User: The target is an NADP-dependent 3-hydroxy acid dehydrogenase from Actinomycetes.

Target sequence: MTDGWVVVTGASSGIGQAVAKRFLDNGHRVALLARRAERFAGLANDFGTDRVRTLAVDVRDRSAVESAFDALDEIGVLVNNAGLSLGLGPLDEGDPDAWRTMLDTNVAGLLTCTHAVLPRMRKAEAGHVINIGSLAAEYAFYGGNVYAATKAFVHHLSANLRADIQGSGIRVTCVAPGMVRSEFALVRFGGDQDKADALYKGINPLTPGDVADAVLWAYGTPAHVNVNYVELMSVDQPFGLALSRGTQERNTQ

Starting nanobody, numbered sequentially: QVQLQESGGGLVQAGGSLRLSCAASERFSGNIVVGWFRQGPGKEREFAAAIYWISGITYYADSVKGRFTISRDNDKNTVYLQMNSLKPDDTAVYYCAAARSRADKSPDDPNNYDYWGQGTQVTVSS

This is the structural model for those sequences.
Amino acid sequence: MTDGWVVVTGASSGIGQAVAKRFLDNGHRVALLARRAERFAGLANDFGTDRVRTLAVDVRDRSAVESAFDALDEIGVLVNNAGLSLGLGPLDEGDPDAWRTMLDTNVAGLLTCTHAVLPRMRKAEAGHVINIGSLAAEYAFYGGNVYAATKAFVHHLSANLRADIQGSGIRVTCVAPGMVRSEFALVRFGGDQDKADALYKGINPLTPGDVADAVLWAYGTPAHVNVNYVELMSVDQPFGLALSRGTQERNTQ
Amino acid sequence: QVQLQESGGGLVQAGGSLRLSCAASERFSGNIVVGWFRQGPGKEREFAAAIYWISGITYYADSVKGRFTISRDNDKNTVYLQMNSLKPDDTAVYYCAAARSRADKSPDDPNNYDYWGQGTQVTVSS
Repeated sequence: MTDGWVVVTGASSGIGQAVAKRFLDNGHRVALLARRAERFAGLANDFGTDRVRTLAVDVRDRSAVESAFDALDEIGVLVNNAGLSLGLGPLDEGDPDAWRTMLDTNVAGLLTCTHAVLPRMRKAEAGHVINIGSLAAEYAFYGGNVYAATKAFVHHLSANLRADIQGSGIRVTCVAPGMVRSEFALVRFGGDQDKADALYKGINPLTPGDVADAVLWAYGTPAHVNVNYVELMSVDQPFGLALSRGTQERNTQ
Repeated sequence: QVQLQESGGGLVQAGGSLRLSCAASERFSGNIVVGWFRQGPGKEREFAAAIYWISGITYYADSVKGRFTISRDNDKNTVYLQMNSLKPDDTAVYYCAAARSRADKSPDDPNNYDYWGQGTQVTVSS
């Protein structure tokens, strides 16, 4: 019994690698789409090159995405995980170039990948688009601004796409994690491990594996069951309860 | 191509128990459902139980609910059917079957399954 490829965007580290590993452990073939392939050697060694394909592609490059997807014989699952969170301050202090990068990656790149795969899934009368969202889409917080808006786009698109594909046998799921422990925290702070560790002080955040388990669970439900939305958080993270001035120290970090 | 092999059939007295196994020749690649079907003498093949491989969600025919339990072992790539409180009416050839889960295909319809084992005889004496 042969299934189509599982395409994972943003697969170089973190959630993307964890998702890829879960699908590989479940017997799938996985195509890893990322700008650089520096983190994929371990998966290819463990699972073989016939099951792990690396596609060195930036999701912002539409023609490259289309060419990469055309090289795959069947695509059964698309996991839209590529995304960026740039900037920590209020909108008026933000960098418009960083905003453009987030829009082009988190929004346009997701649309490009989704648009490239949907006709093939319609022809097969089967498929699953899984979008990695964020609590940022649903809960306002200081400094979230453009990043949060891009994730709100992803959440609504996921719900609305269900109407466009009704009756096709295609499923659409949005998986929205809260804080996830990530090596990208270290990159954000320029390699300063103490600042990266301080981001998680006082909480036990989700791991990339926790998110990947939710993805695989949503995929693994019977095909007539569409898991629309899965929100998950560390038990240590408060649920959208940013207190106003006078009861909670403002974010000074 | 996946090949399915049943084992564990045999003769058992009424009220007894039996455990069937269905081993797959290779790891499944997909969101699959594995079903047990049975065919008694002169009867059509009928649904007994099914399990979705990834989720572990199960379905049972009314005639076996509460007496049969379907389970799986991911490491051994194997599905089990524990049959308790067996009755003479449970006498049949039991078939394991597998299919990719599809939105328009019910797990209780044998026509929705792509791969079948050779069957194993279960005989329940009075």

Reply: All structures and effects here are computed, coming from comparisons of predicted interfaces rather than from measurements.

User: In the first trial, would F28E with S101R hurt the binder's grip on the target?

Reply: Yes, predicted binding is far weaker, with no reliable placement of the binder. Its Phe28 in CDR1 only grazes the target, while Ser101 in CDR3 hydrogen-bonds to the backbone of target Ala223. A long arginine may not fit there, but either substitution could be responsible. The starting design remains the reference.

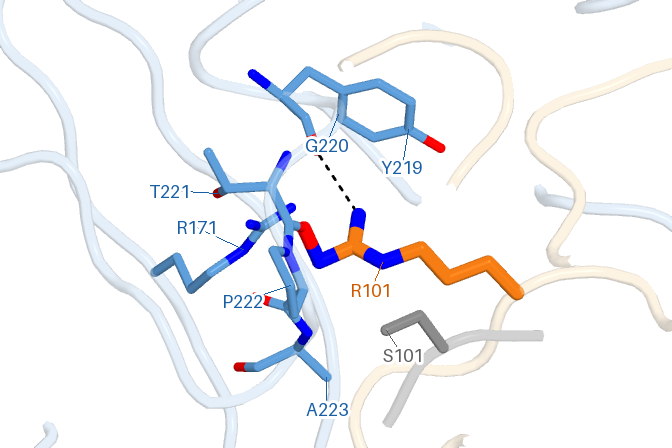
S101R near target Arg171 and Tyr219 to Ala223, with the old side chain gray, the new one orange and target residues blue. These views use one predicted model apiece and draw its polar contacts as dashes; the text follows the consensus of the predictions, so the two can differ.

User: How does G30R affect recognition of the target?

Reply: Predicted recognition suffers badly, and the complex becomes uncertain. Gly30 in CDR1 lightly brushes target Asp3, Asn26, His28 and Tyr219. The loop may need glycine's small size or backbone flexibility there.

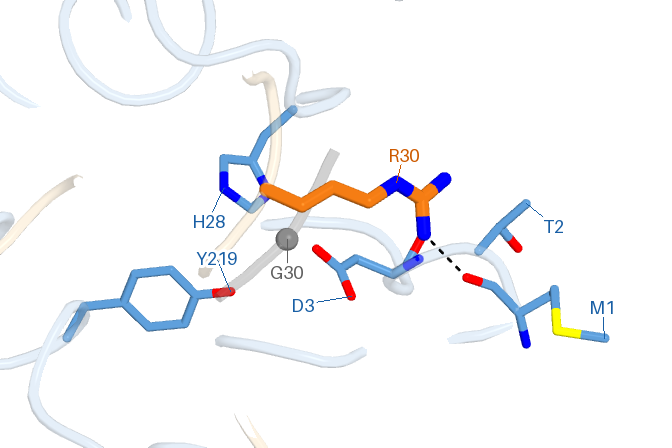
G30R near target Met1, Thr2, Asp3, His28 and Tyr219.

User: Is binding diminished by N31H with Y52V?

Reply: Yes, greatly in the prediction, which yields no dependable structure. The binder's Asn31 hydrogen-bonds to the backbone of target Tyr219 and Thr221, and Tyr52 in CDR2 rests against target Pro222. Histidine could disturb those bonds, and valine may be too short to replace a ring lying on proline. Their effects cannot be separated.

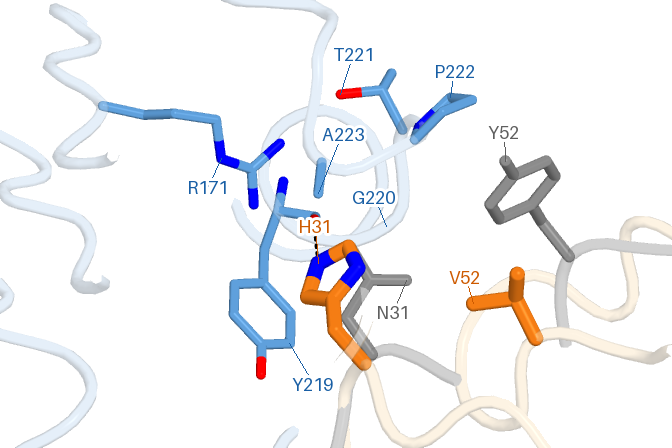
N31H and Y52V near target Arg171 and Tyr219 to Ala223.

User: Would R27Q with R102I likely compromise the binder's hold?

Reply: Yes, the predicted hold weakens sharply and the placement is uncertain. The binder's Arg27 touches target Gly27, and its Arg102 hydrogen-bonds to the backbone of target Ala124 and Glu125. Isoleucine's side chain cannot make such bonds, a plausible cost, though the glutamine may also contribute.

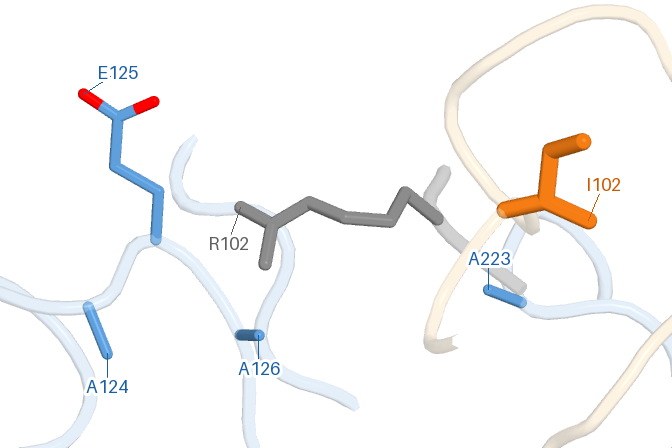
R102I, laid onto the earlier design's pose, near target Ala124, Glu125, Ala126 and Ala223.

User: What is the net effect of S55L on binding?

Reply: A predicted net gain. Ser55 in CDR2 only skims target Gly220 and Thr221, whereas leucine settles against both and reaches target Trp217. A larger nonpolar side chain probably helps by covering this hydrophobic patch. The binder's Val2 also picks up contact with target Met1. This variant becomes the reference.

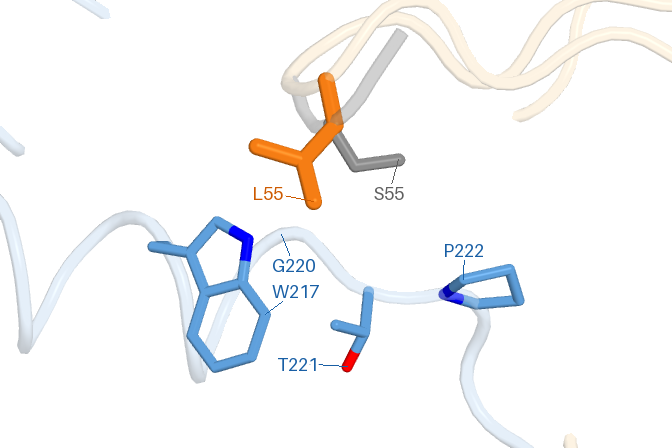
S55L near target Trp217, Gly220, Thr221 and Pro222.

User: Should N31L with R100K be considered a downgrade from that reference?

Reply: Yes, a steep predicted downgrade, without a trustworthy complex. Leucine cannot reproduce the side-chain hydrogen bonds of the binder's Asn31. Arg100 in CDR3 bonds to the backbone of target Thr2 and forms salt bridges with target Asp3 and Glu74. Lysine keeps the charge but lacks arginine's broad hydrogen-bonding group, so either substitution might be costly.

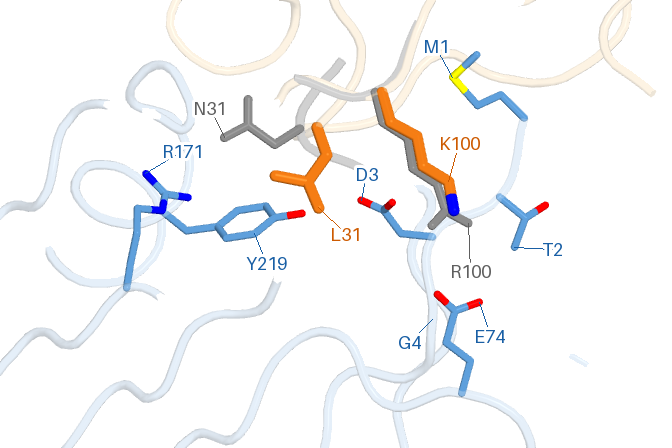
N31L and R100K, laid onto the earlier design's pose, near target Met1 to Gly4, Glu74, Arg171 and Tyr219.

User: Would N31R on its own hurt the grip?

Reply: Yes, predicted binding drops a long way, and the binder has no convincing position. Its Asn31 uses its backbone to bond with target Asp3 and Tyr219, and its side chain to reach the backbone of target Tyr219 and Thr221. In this setting, the longer, charged arginine may upset that compact network.

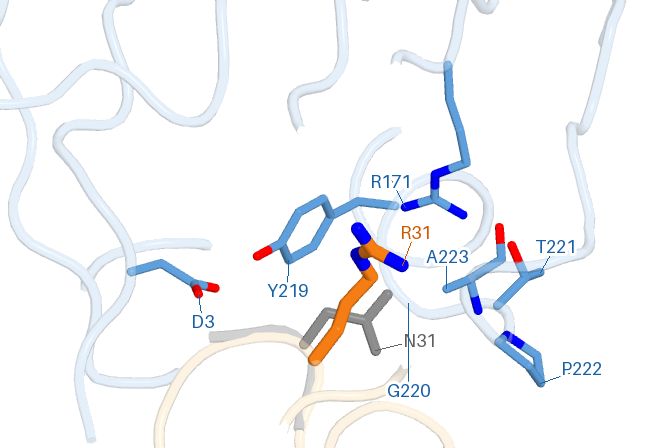
N31R near target Asp3, Arg171 and Tyr219 to Ala223.

User: What do I57W and S101D together do to recognition?

Reply: Predicted recognition improves. Ile57 in CDR2 touches target Pro222, and the broader tryptophan covers Thr221 as well. The binder's Asp101 keeps serine's hydrogen bond to target Ala223 and nestles against that residue, as does the binder's Ala103. The added contact could explain the gain, though neither substitution can take sole credit. Both enter the reference.

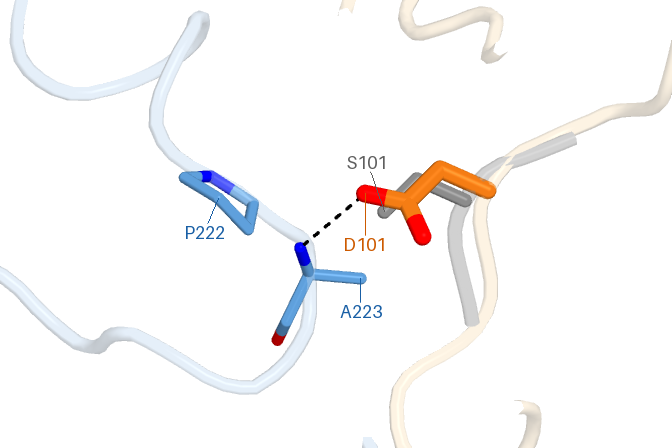
S101D near target Pro222 and Ala223.

User: Is binding diminished by D101S with Y115V?

Reply: No, it is predicted to be enhanced. The binder's restored Ser101 still hydrogen-bonds to target Ala223, but the snug contacts of positions 101 and 103 with that residue disappear. Val115 in CDR3 touches target Met1, as tyrosine does. These contacts do not explain the gain. The reference now carries Leu55, Trp57 and Val115, with serine back at 101.

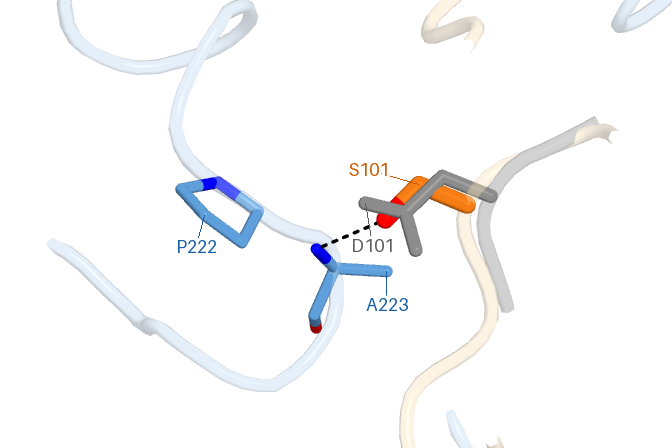
D101S near target Pro222 and Ala223.

User: Would S29T with R102I likely compromise the hold?

Reply: Yes, severely in the prediction, leaving the binding mode unresolved. Ser29 in CDR1 lies against target Gly27, where threonine's extra methyl might crowd it. Isoleucine again removes the bonds from the binder's Arg102 to the backbone of target Ala124 and Glu125. Two losses sharing R102I cast suspicion on it, but neither isolates it.

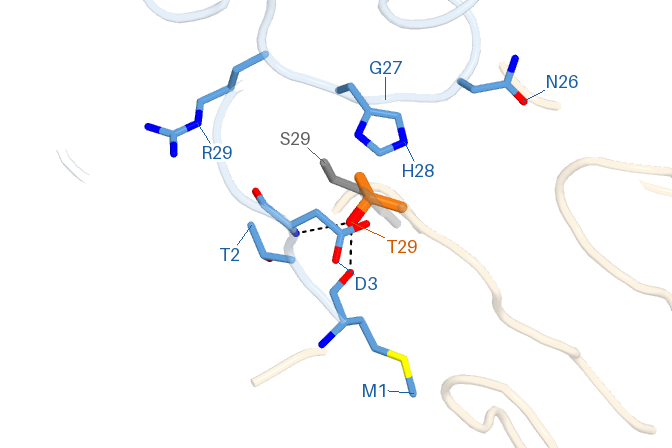
S29T near target Met1 to Asp3 and Asn26 to Arg29.

User: What is the net effect of R27T with G30N?

Reply: A large predicted loss, with no reliable placement. In the reference, the binder's Arg27 touches target Gly27 and bonds to the backbone of target Asp25, despite lying near the like-charged target Arg51. Threonine probably cannot reach as far. Losing the binder's Gly30 again accompanies a drop, consistent with a need for glycine, though both substitutions may matter.

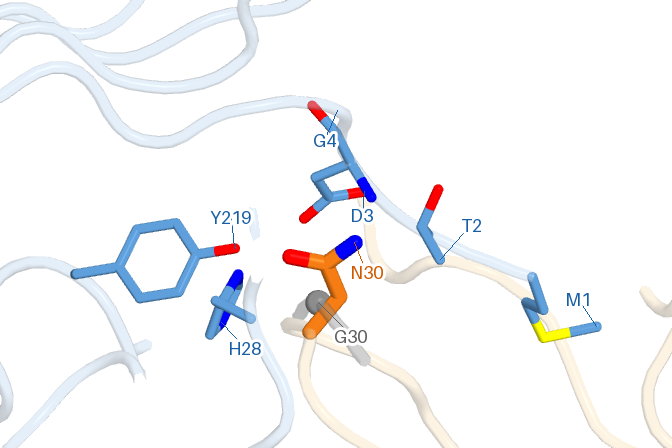
G30N, laid onto the earlier design's pose, near target Met1 to Gly4, His28 and Tyr219.

User: Is F28M with L55R a downgrade?

Reply: Yes, a major predicted downgrade, and the structure is doubtful. Arginine puts a charge where the binder's Leu55 covers target Trp217, Gly220 and Thr221, which may suit that patch poorly. The binder's Phe28 hardly meets the target but could support the shape of CDR1, so methionine may contribute too.

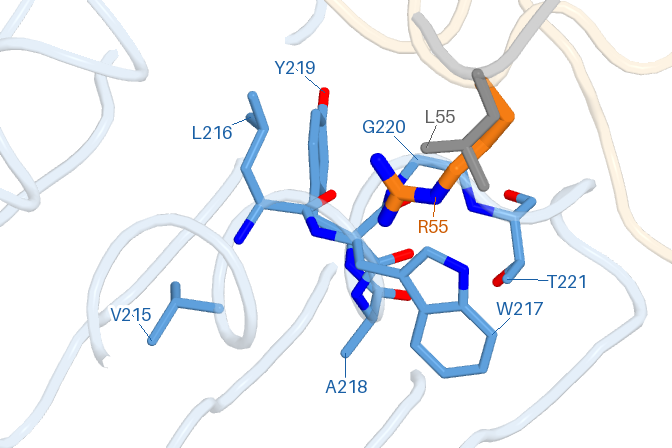
L55R, laid onto the earlier design's pose, near target Val215 to Thr221.

User: Would N31R hurt the grip now that the reference has Trp57 and Val115?

Reply: Yes, predicted binding is again far weaker, though this time the contacts can be read. The binder's Arg31 keeps a backbone bond to target Asp3 and lies against target Arg171, Tyr219, Gly220 and Ala223, while its Ala103 also meets Ala223. However, asparagine's hydrogen bonds to target Tyr219 and Thr221 are gone, and two positive charges sit close together. Those costs probably outweigh the extra contact.

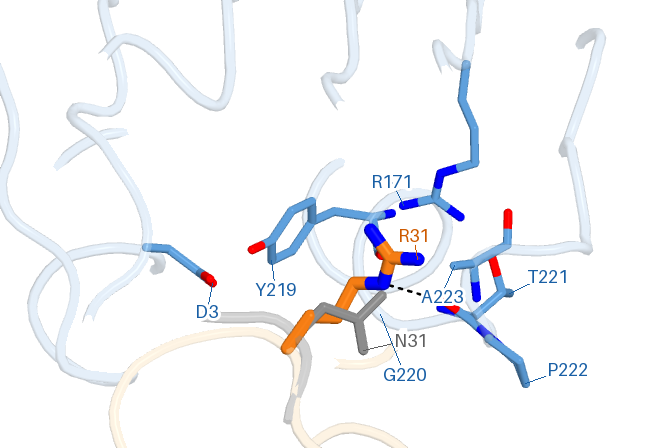
N31R near target Asp3, Arg171 and Tyr219 to Ala223.

User: How does recognition respond to R27Q with I32T?

Reply: It suffers heavily in the prediction, with no credible arrangement of the pair. Glutamine may miss the bond from the binder's Arg27 to target Asp25. Threonine offers less nonpolar surface where Ile32 in CDR1 meets target Met1. Every replacement of Arg27 so far accompanies a loss, but always alongside another substitution.

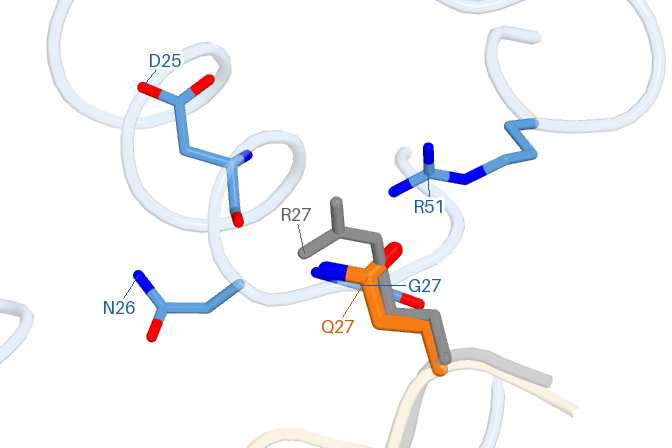
R27Q, laid onto the earlier design's pose, near target Asp25, Asn26, Gly27 and Arg51.

User: Is binding diminished by A99I with S101I?

Reply: Yes, predicted binding falls steeply and the complex is poorly defined. Ala99 in CDR3 only brushes target Met1 and may have little room to grow. At binder position 101, isoleucine lacks the polar group that serine and aspartate offer target Ala223. Either could account for the drop.

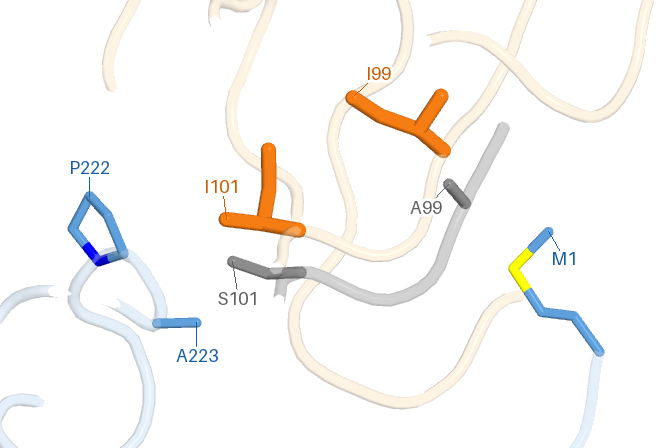
S101I and A99I near target Met1, Pro222 and Ala223.

User: Would N31R with S101D likely compromise the hold?

Reply: Unlikely; the predicted hold tightens. The binder's Arg31 remains near target Arg171 and keeps its bond to target Asp3, but now also bonds to the backbone of target Tyr219 and Thr221. The binder's Asp101 bonds to target Ala223 and fits against it and Pro222, with Ala103 also meeting Ala223. The gain comes despite three lost binder contacts: Arg27 with target Gly27, Ile54 with target Leu216, and Arg100 with target Glu74.

N31R alone does far worse on the same reference, so Asp101 makes the difference, perhaps by offsetting the positive charge or helping arginine settle. Both substitutions are kept.

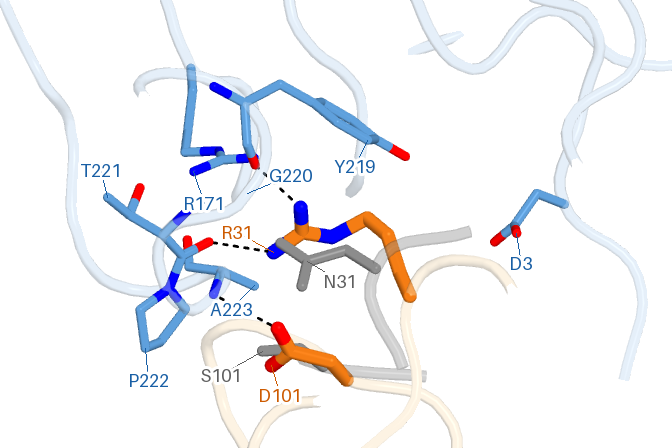
N31R and S101D near target Asp3, Arg171 and Tyr219 to Ala223.

User: Which design is best overall?

Reply: That variant, which carries N31R, S55L, I57W, S101D and Y115V. Its interface is confidently modelled, and its predicted binding is far better than the starting design's.

Final sequence: QVQLQESGGGLVQAGGSLRLSCAASERFSGRIVVGWFRQGPGKEREFAAAIYWILGWTYYADSVKGRFTISRDNDKNTVYLQMNSLKPDDTAVYYCAAARDRADKSPDDPNNYDVWGQGTQVTVSS

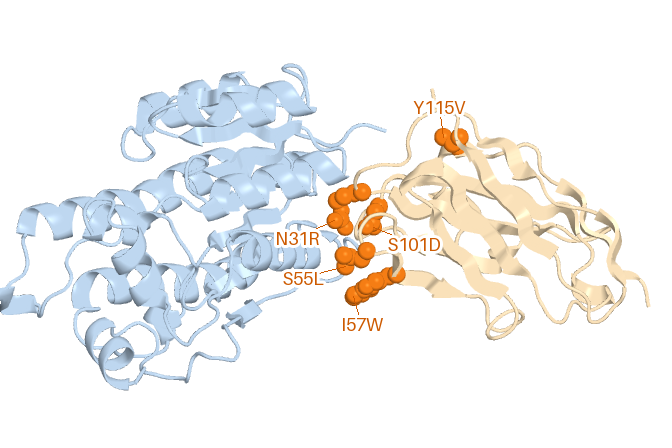
The whole final complex, with the target pale blue, the binder pale orange and side chains that differ from the start as orange spheres.

User: What does this target want from a binder?

Reply: The predictions favor nonpolar cover over the target's stretch from Trp217 to Pro222, supplied by Tyr52, Ile54, Leu55 and Trp57 in CDR2. Leu55 has the clearest individual support. Binder Ile32 and Val115 provide nonpolar contact with target Met1.

They also favor polar side chains that bond to the target's backbone: binder position 31 to Tyr219 and Thr221, Arg100 to Thr2, serine or aspartate at 101 to Ala223, and Arg102 to Ala124. Position 31 suits asparagine, or arginine when paired with Asp101. Binder Gly30, whose backbone bonds to target Asn26 in the final design, is best left alone.

The clearest things to avoid are arginine at 30 and Arg31 without Asp101. Charge at 55, nonpolar residues at 31, 101 or 102, arginine at 101, and replacements of Arg27 or Phe28 also look unfavorable, although that evidence comes only from paired substitutions.